# Shaping a minibinder for a protein phosphatase 2C domain

The surface covered by this binder combines an exposed β-strand, a neighbouring helix with both nonpolar and charged side chains, and several loops. It belongs to a protein phosphatase 2C domain-containing protein from Enterobacterales. All structures and outcomes here are computed rather than measured, so real binding may differ.

Target sequence: MLRADYYYCAQGLRGEQLDRFVTTETGKCTIFMLADGYSSCSEKPHYVDWLAERLLSLISSGLHCENAVEEITSLIAQTECYPGKASVAFVVSDEKLYHYSTLGDTRIYWPQINSRTLDHSVAQLAVQRGECPPEQLRYHPYRNRLMRHAGSGVKHRLEWQTRPLLKNESMILCSDGLWSQLDDSHLYNVANSEDLARLVQRLVTVPSPDNLSVVMLRNENPGAA

Starting binder, 80 residues: SPEDEEAERKLRALRELAERLRAENPNITELIVERLPEYGNRPFRFTFRTPDGVARVFVFDSRSLASLSAFLERLAAALR

Structure prediction before any mutation:
């Protein structure tokens, strides 16, 4: 079963902390959300807090992965229930498989296969069209212009991918406060939570300019030797 | 350090609040507040357990004790 093996979050130099990490278990599956809230709405509590509350309320004992996926999808589709916007990453896992989905630029990295999710941003689209080299994405003037997000505005639907849960599975979920300070290769070279902790410690020797959040998920199946 | 002392004061205040919120709400069987100890900045971890045995874990850090307290109070209220 996937577990969060390392957590780090910091407000950095921002006046507010709009990043949230949530994990919960039903006995049948484990659910992870990393959310990065937009600062453009002054409504309190923030959209990310409302989202965390709704996720808390949806999850009950005995819920299976496919039902959790349906509940989360329905929650995100409620775009007019509370003001505000966020980038989100979800992972929903049992012992055999996991589902994942993102909206915006909260990312999932798989270091073992040198892969990550694609941002729903103007800059990412430019990379896909060959107009910007991939290594220049984080410097692109429009990297923070998101085409998809959770929350108010245009309705966006979560699109889920399903993969087998590997015995040595390892994932990194992060907000742009982390990945904007790194090349993708720095994260692909992370083998374990100690590597990730050392990387983060080097970055945060000075306060981060943005909210910074990172989570390492690992499969801790006792039979996975 | 002054920052570590401040974080410890917040931790104590949040644990006192958590105990009150747990005691006031029969739908919360455990409410645990921790600082994460091992990896640089030590954010707060909040664990809510309900009678069905489900644990809900939130990781959140803010320089404002009021923001941390409001977050905890809202989540506890959502379990009523």
């Amino acid at each position: 079963m996937l577990r969060a093996d390392y957590y780090y979050c910091a407000q950095g130099l921002r006046g507010e902390q709009l990043d949230r990490f949530v994990t919960t278990e039903t006995g049948k599956c484990t659910i992870f959300m990393l959310a990065d809230g937009y600062s453009s709405c002054s409504e309190k509590p923030h959209y990310v807090d409302w989202l965390a509350e709704r996720l808390l309320s949806l999850i009950s004992s005995g819920l299976h992965c496919e039902n959790a996926v349906e509940e989360i999808t329905s929650l995100i589709a409620q775009t007019e229930c509370y003001p505000g916007k966020a980038s989100v990453a979800f992972v929903v896992s049992d012992e055999k498989l996991y589902h994942y989905s993102t909206l915006g630029d909260t990312r999932i990295y798989w270091p073992q296969i040198n892969s990550r999710t694609l941002d729903h941003s103007v800059a990412q689209l430019a990379v896909q069209r060959g107009e910007c080299p991939p290594e220049q994405l984080r410097y692109h003037p429009y990297r923070n212009r998101l085409m998809r997000h959770a929350g108010s505005g245009v309705k966006h639907r979560l699109e889920w991918q399903t993969r087998p849960l590997l015995k040595n599975e390892s994932m990194i979920l992060c907000s742009d406060g982390l990945w904007s300070q790194l090349d993708d290769s720095h994260l692909y070279n992370v083998a374990n939570s100690e590597d990730l902790a050392r990387l983060v410690q080097r970055l945060v020797t000075v306060p981060s300019p943005d909210n910074l959040s990172v989570v390492m998920l690992r499969n801790e199946n006792p039979g996975a030797a | 350090s002054p920052e570590d002392e401040e974080a410890e004061r917040k931790l104590r205040a949040l644990r006192e609040l958590a105990e009150r919120l747990r005691a006031e709400n029969p739908n919360i069987t455990e409410l645990i507040v921790e600082r994460l100890p091992e990896y640089g900045n030590r954010p707060f971890r909040f664990t809510f357990r309900t009678p069905d045995g489900v644990a809900r874990v939130f990781v959140f850090d803010s320089r404002s004790l009021a923001s941390l307290s409001a977050f905890l109070e809202r989540l506890a209220a959502a379990l009523r």

In the starting model, the binder's third strand pairs with the target's exposed strand: binder Ala55, Val57 and Val59 form backbone hydrogen bonds with target Glu25, Thr23 and Phe21, respectively. The binder's second helix lies against the target helix. Each trial modifies the best design so far and is compared with it. Residues belong to the binder unless identified as the target's.

## Trial 1: Phe60His

With Phe60His in place, the target is predicted to be engaged less well than by the starting design. Phe60, at the end of the third strand, rests against target Gln17 and Arg20. Histidine keeps both neighbours, while elsewhere Tyr39 loses contact with target Ala197. The local contacts do not explain the decline, and the mutation is dropped.

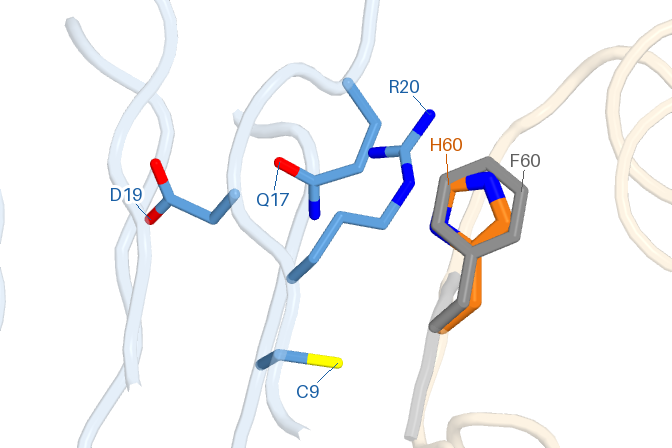
Phe60His beside target Cys9, Gln17, Asp19 and Arg20, with the old side chain in gray, the new one in orange and target residues in blue. These views use one predicted model apiece and draw its polar contacts as dashes; the text counts only contacts that most of the models share.

## Trial 2: Pro43Ile/Phe60His

Were the binder to take on Pro43Ile/Phe60His, the predicted result would be weaker binding. In the second strand, isoleucine meets target Cys9 as proline did. His60 hydrogen-bonds to target Arg20 but leaves target Gln17, and Val59 no longer packs against target Phe21. Lost packing may outweigh the polar gain, and neither mutation is kept.

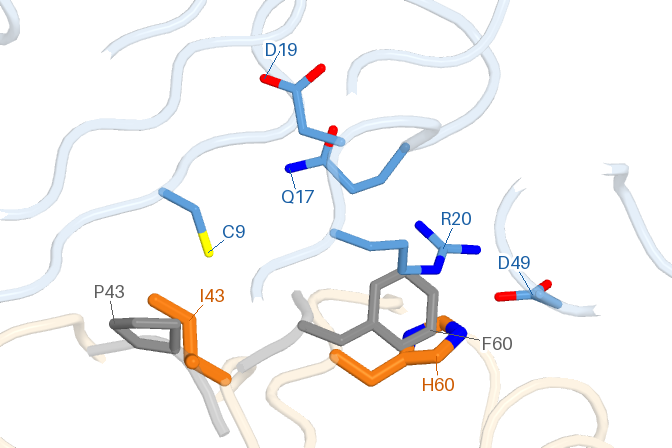
Pro43Ile/Phe60His with target Cys9, Gln17, Asp19, Arg20 and Asp49.

## Trial 3: Ala55Leu/Asp61His

Ala55Leu/Asp61His is expected to weaken binding greatly. Leu55 preserves the strand pairing and adds packing against target Glu25. In the loop after that strand, His61 lies against target Cys9 and Gln17 but lacks Asp61's backbone hydrogen bond to the latter. Nearby, Arg63 loses hydrogen bonds to target Gln11 and Gly12. A disturbed loop is a plausible cause, although the two mutations cannot be judged separately. Both are discarded.

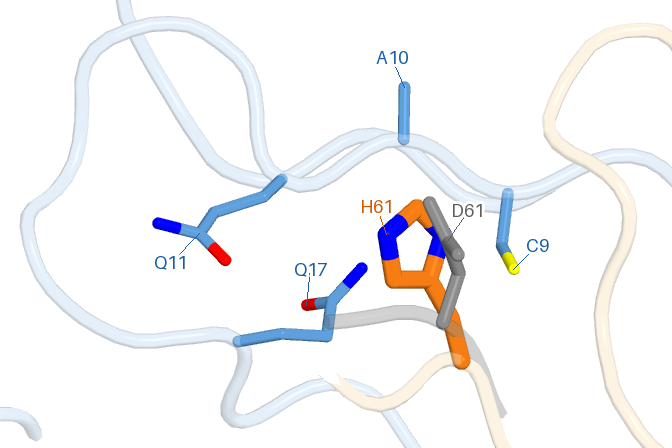
Asp61His with target Cys9, Ala10, Gln11 and Gln17.

## Trial 4: Leu79Ile

With Leu79Ile in place, the modelled binder engages the target less well. Either side chain, just beyond the second helix, touches target Leu56. The losses lie farther away: Arg63 gives up hydrogen bonds to target Gln11 and Arg14, and Phe71 leaves target Arg20. Isoleucine branches closer to the backbone and may alter how the binder sits. Leu79 stays.

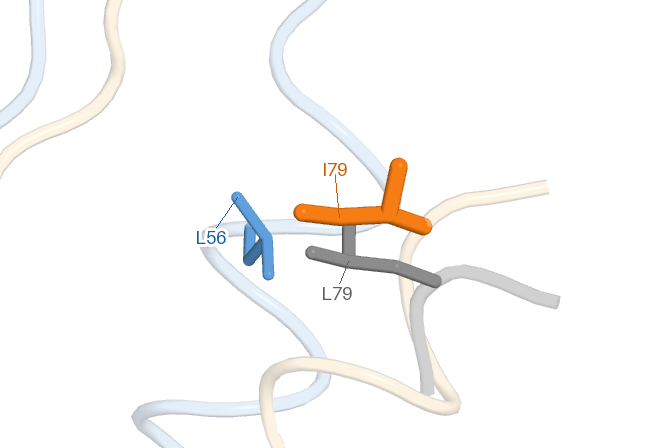
Leu79Ile next to target Leu56.

## Trial 5: Val59Ile/Ala78Tyr

Adopting Val59Ile/Ala78Tyr would bring a loss of predicted binding. Ile59 reproduces valine's contacts with target Tyr7 and Phe21. On the second helix, Tyr78 trades alanine's contact with target Glu53 for target Arg54 and Ser57. Arg74 gains a salt bridge, but Tyr39, Phe60 and Phe71 each lose packing. The added bulk may unsettle the fit, and the starting design remains the best so far.

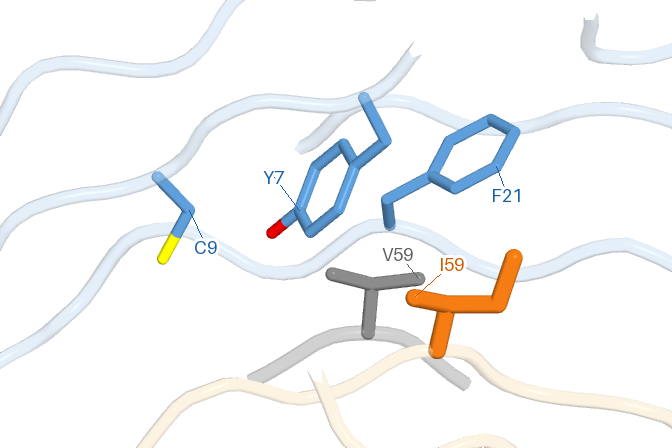
Val59Ile among target Tyr7, Cys9 and Phe21.

## Trial 6: Ser67Asp

Ser67Asp is expected to improve binding. Ser67, on the second helix, has no consistent partner, whereas aspartate just reaches target Lys44. Opposite charges attract without close packing, which could explain how so light a contact helps. The mutation is carried forward.

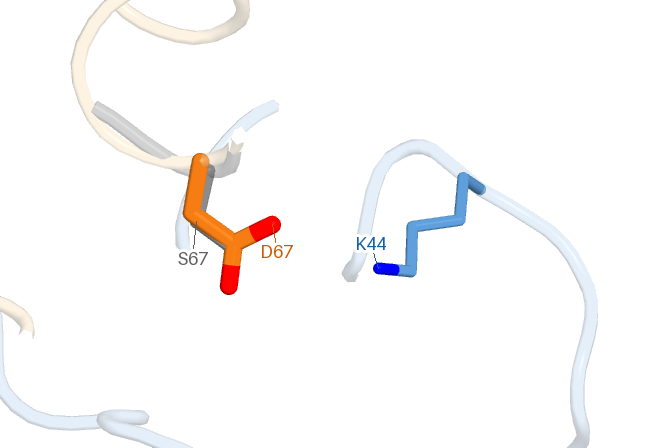
Ser67Asp near target Lys44.

## Trial 7: Phe60Val/Arg74Met

With Phe60Val/Arg74Met in place, predicted engagement is far worse than for the best design so far. Beforehand, Phe60 rests on target Gln17 and Arg20, while Arg74, on the second helix, touches target Pro45 and forms salt bridges with target Asp49 and Glu53. The variant cannot be placed reliably on the target, so its contacts are unknown. Losing the ring, the positive charge or both could be responsible, and the pair is rejected.

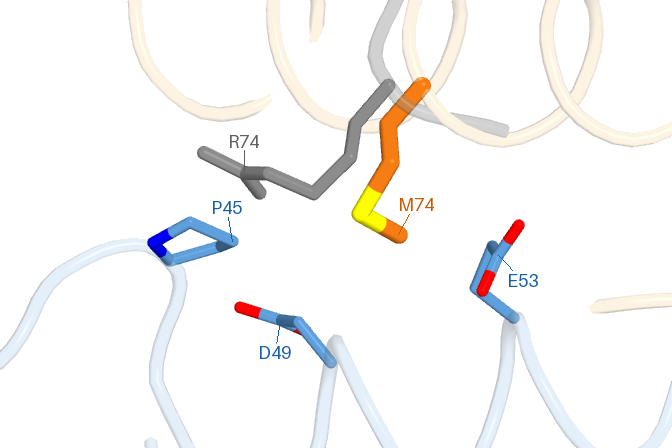
Arg74Met with target Pro45, Asp49 and Glu53.

## Trial 8: Phe60His/Leu79Val

Were the binder to take on Phe60His/Leu79Val, the result would be a large improvement in predicted binding. His60 leaves target Arg20 and settles against target Cys9, Ala10 and Gln17. Val79 meets target Leu56 and Ile59, whereas Leu79 had no persistent contact in the preceding best design.

The whole binder also shifts. Second-strand residues Phe48 and Thr50 now reach target Leu56 and Ile59, respectively, and Asp52 moves from target Ser61 to target Ser60. Fuller burial of this nonpolar patch may underlie the gain. Phe60His alone was unfavourable in the starting design, so its effect may depend on context, but Leu79Val is not tested alone. Both mutations are carried forward.

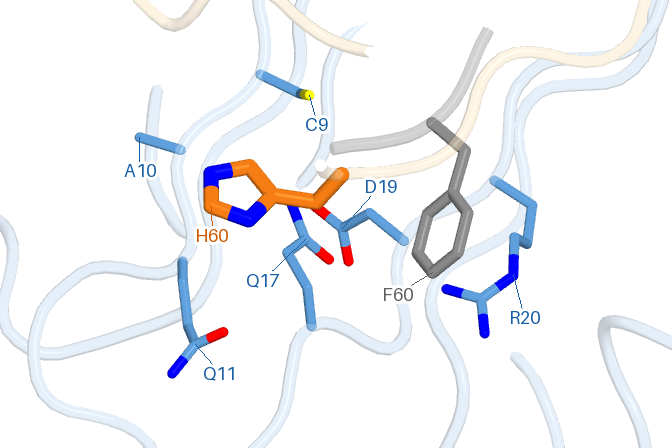
Phe60His with target Cys9, Ala10, Gln11, Gln17, Asp19 and Arg20.

## Trial 9: Pro43Ile/Arg63Leu

Pro43Ile/Arg63Leu is expected to strengthen binding. In the shifted arrangement, loop residue Arg63 forms a salt bridge with target Asp49 but also lies near the positive charge of target Arg20. Leucine removes both interactions and only brushes target Gln17 and Arg20. Ile43 keeps proline's contact with target Tyr7 and loses that with target Cys9, while Tyr39 and Asn41 gain hydrogen bonds to target Gln201 and Tyr7, respectively. Relief of repulsion and a better-seated loop may both contribute. The pair is kept.

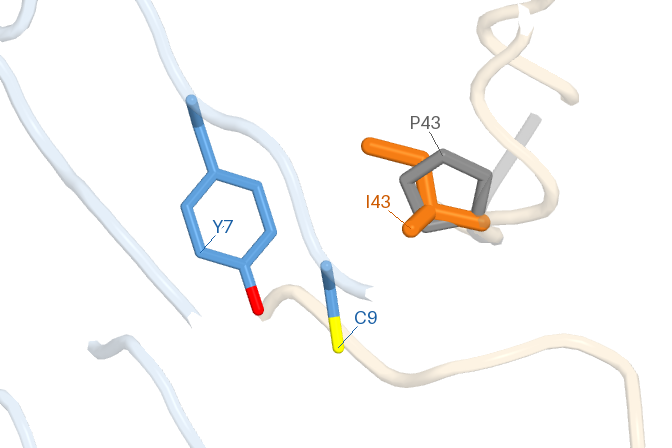
Pro43Ile beside target Tyr7 and Cys9.

## Trial 10: Arg56Glu/Phe71Met

With Arg56Glu/Phe71Met in place, the target is predicted to be engaged about as well as before. Glu56 retains the third strand's backbone pairing with target Thr23 and adds hydrogen bonding to that residue. On the second helix, Phe71 lies against target Asp49 and Ala52, whereas methionine only grazes target Arg20 and Asp49. A gain and a loss may cancel, or both may be minor. Neither mutation is adopted.

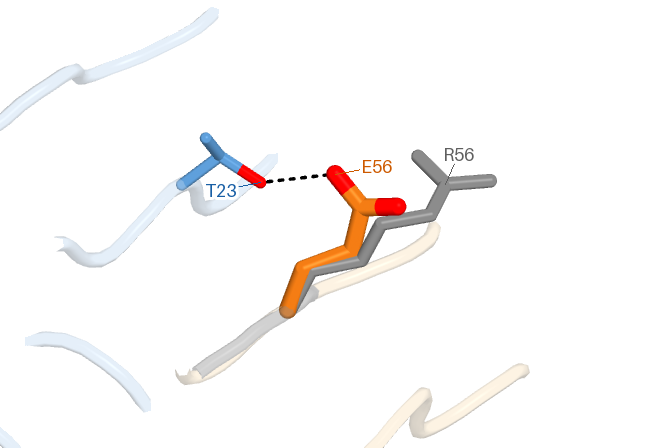
Arg56Glu alongside target Thr23.

## Trial 11: Tyr39Arg

Introducing Tyr39Arg would make essentially no change to computed binding. At this loop position, arginine exchanges packing against target Tyr6 for target Gln201. It keeps the contact with target Ala197 and the backbone hydrogen bond to target Gln201. The aromatic ring appears replaceable, but with no clear gain, Tyr39 stays.

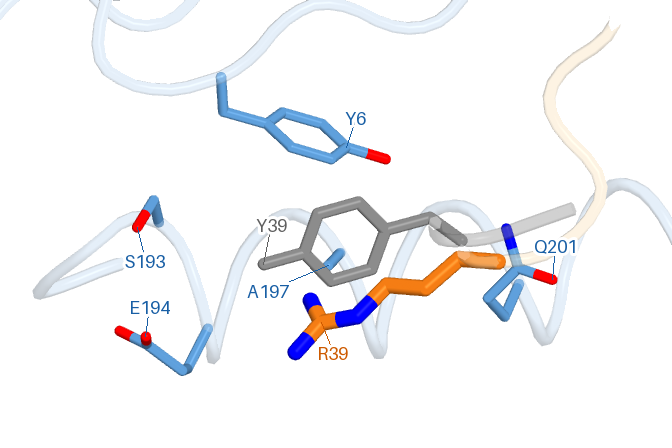
Tyr39Arg with target Tyr6, Ser193, Glu194, Ala197 and Gln201.

## Trial 12: Tyr39Gly/Asp52Glu

Tyr39Gly/Asp52Glu is expected to leave binding much as it is. Glycine gives up the packing against target Tyr6 and Ala197, yet its backbone still bonds to target Gln201. In another loop, Glu52 touches target Ser60 as aspartate did. Together with the previous trial, this suggests that the side chain at position 39 contributes little. The pair is not kept.

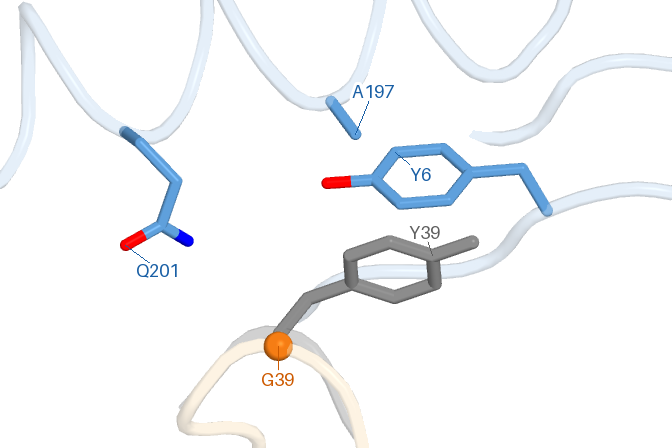
Tyr39Gly near target Tyr6, Ala197 and Gln201.

## Trial 13: Val54Leu/Arg56Lys

With Val54Leu/Arg56Lys in place, modelled engagement roughly matches that of the best design so far. These third-strand positions keep their backbone pairing with target Glu25 and Thr23, respectively, and leucine adds packing against the former. Both seem to act mainly through the backbone, which would explain their tolerance of substitution. The best design is unchanged.

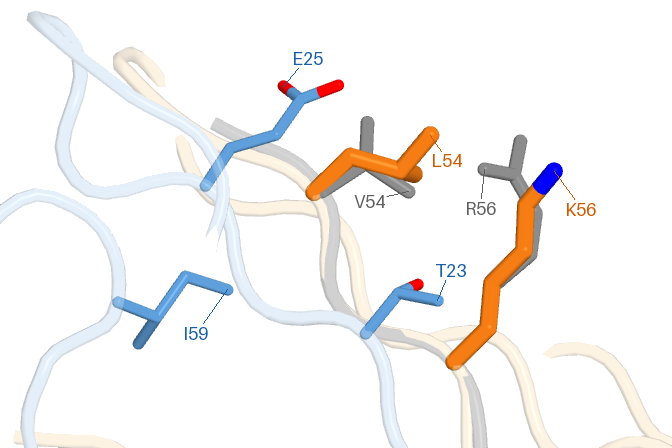
Val54Leu/Arg56Lys with target Thr23, Glu25 and Ile59.

## Trial 14: Phe48Ala/Val79Ile

Were the binder to take on Phe48Ala/Val79Ile, predicted binding would decline. Ile79 touches target Ile59 as valine does. Ala48, however, loses the phenyl ring's contact with target Leu56 and scarcely reaches target Ile59. Ala55 also parts from target Leu56, and Leu75 from target Ala52. Thinner nonpolar packing is a likely explanation, though an effect of Ile79 cannot be excluded. Both mutations are dropped.

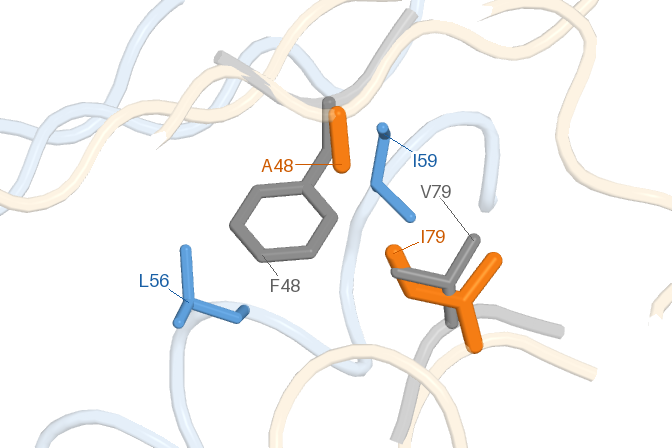
Phe48Ala/Val79Ile beside target Leu56 and Ile59.

## Trial 15: Arg80Gln

Arg80Gln is expected to leave binding about the same. The terminal Arg80 lies near the like charge of target Arg54, while neutral glutamine lightly touches target Ser57. Repulsion at a chain end may cost little if the side chain can move away. Arg80 is retained.

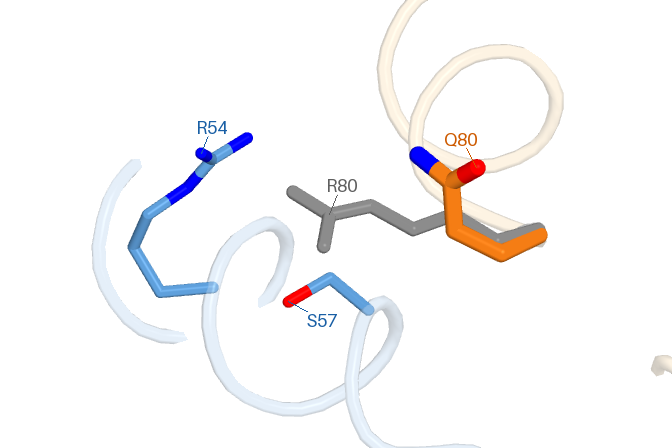
Arg80Gln near target Arg54 and Ser57.

## The resulting design

The best design overall comes from trial 9 and carries Pro43Ile/Phe60His/Arg63Leu/Ser67Asp/Leu79Val. It is predicted to bind far better than the starting design, and its interface is modelled with confidence.

Final sequence: SPEDEEAERKLRALRELAERLRAENPNITELIVERLPEYGNRIFRFTFRTPDGVARVFVHDSLSLADLSAFLERLAAAVR

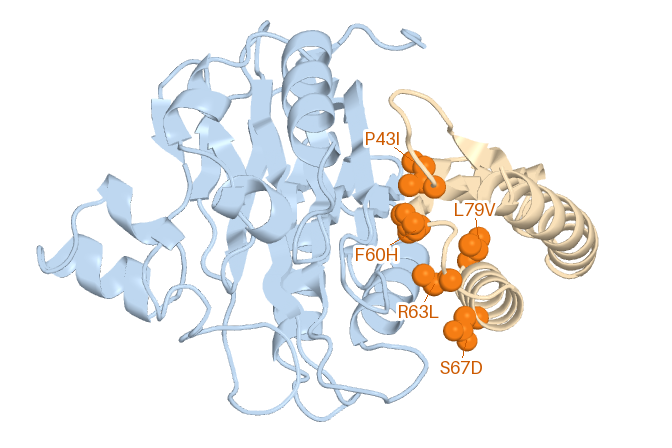
The final complex, with the target in pale blue, the binder in pale orange and side chains that differ from the start as orange spheres.

## What this target wants from a binder

The predictions favour a paired strand supported by nonpolar packing. In the final model, Val54, Arg56 and Phe58 bond through their backbones to target Glu25, Thr23 and Phe21, a register one residue away from the start. Phe48, Ala55, Val57, Leu75 and Val79 cover the patch formed by target Leu56 and Ile59, where hydrophobic side chains appear to suit. At the strand's other end, His60 fits against target Cys9, Ala10 and Gln17, although it is favoured only in designs that also carry Asp67 and Val79.

Around this core, the favoured design matches charges. Acidic Asp67 forms a salt bridge with target Lys44, basic Arg74 forms one with target Glu53, and position 63 is uncharged near target Arg20. Positions 39, 52, 54, 56 and 80 tolerate the substitutions tried.

The predictions argue against shrinking Phe48, removing the ring at 60 together with the charge at 74, and adding bulk at 55 and 61 or at 59 and 78, though each warning rests on paired mutations. Both variants with isoleucine at 79 are also predicted to bind less well, so side-chain shape deserves as much attention there as hydrophobicity.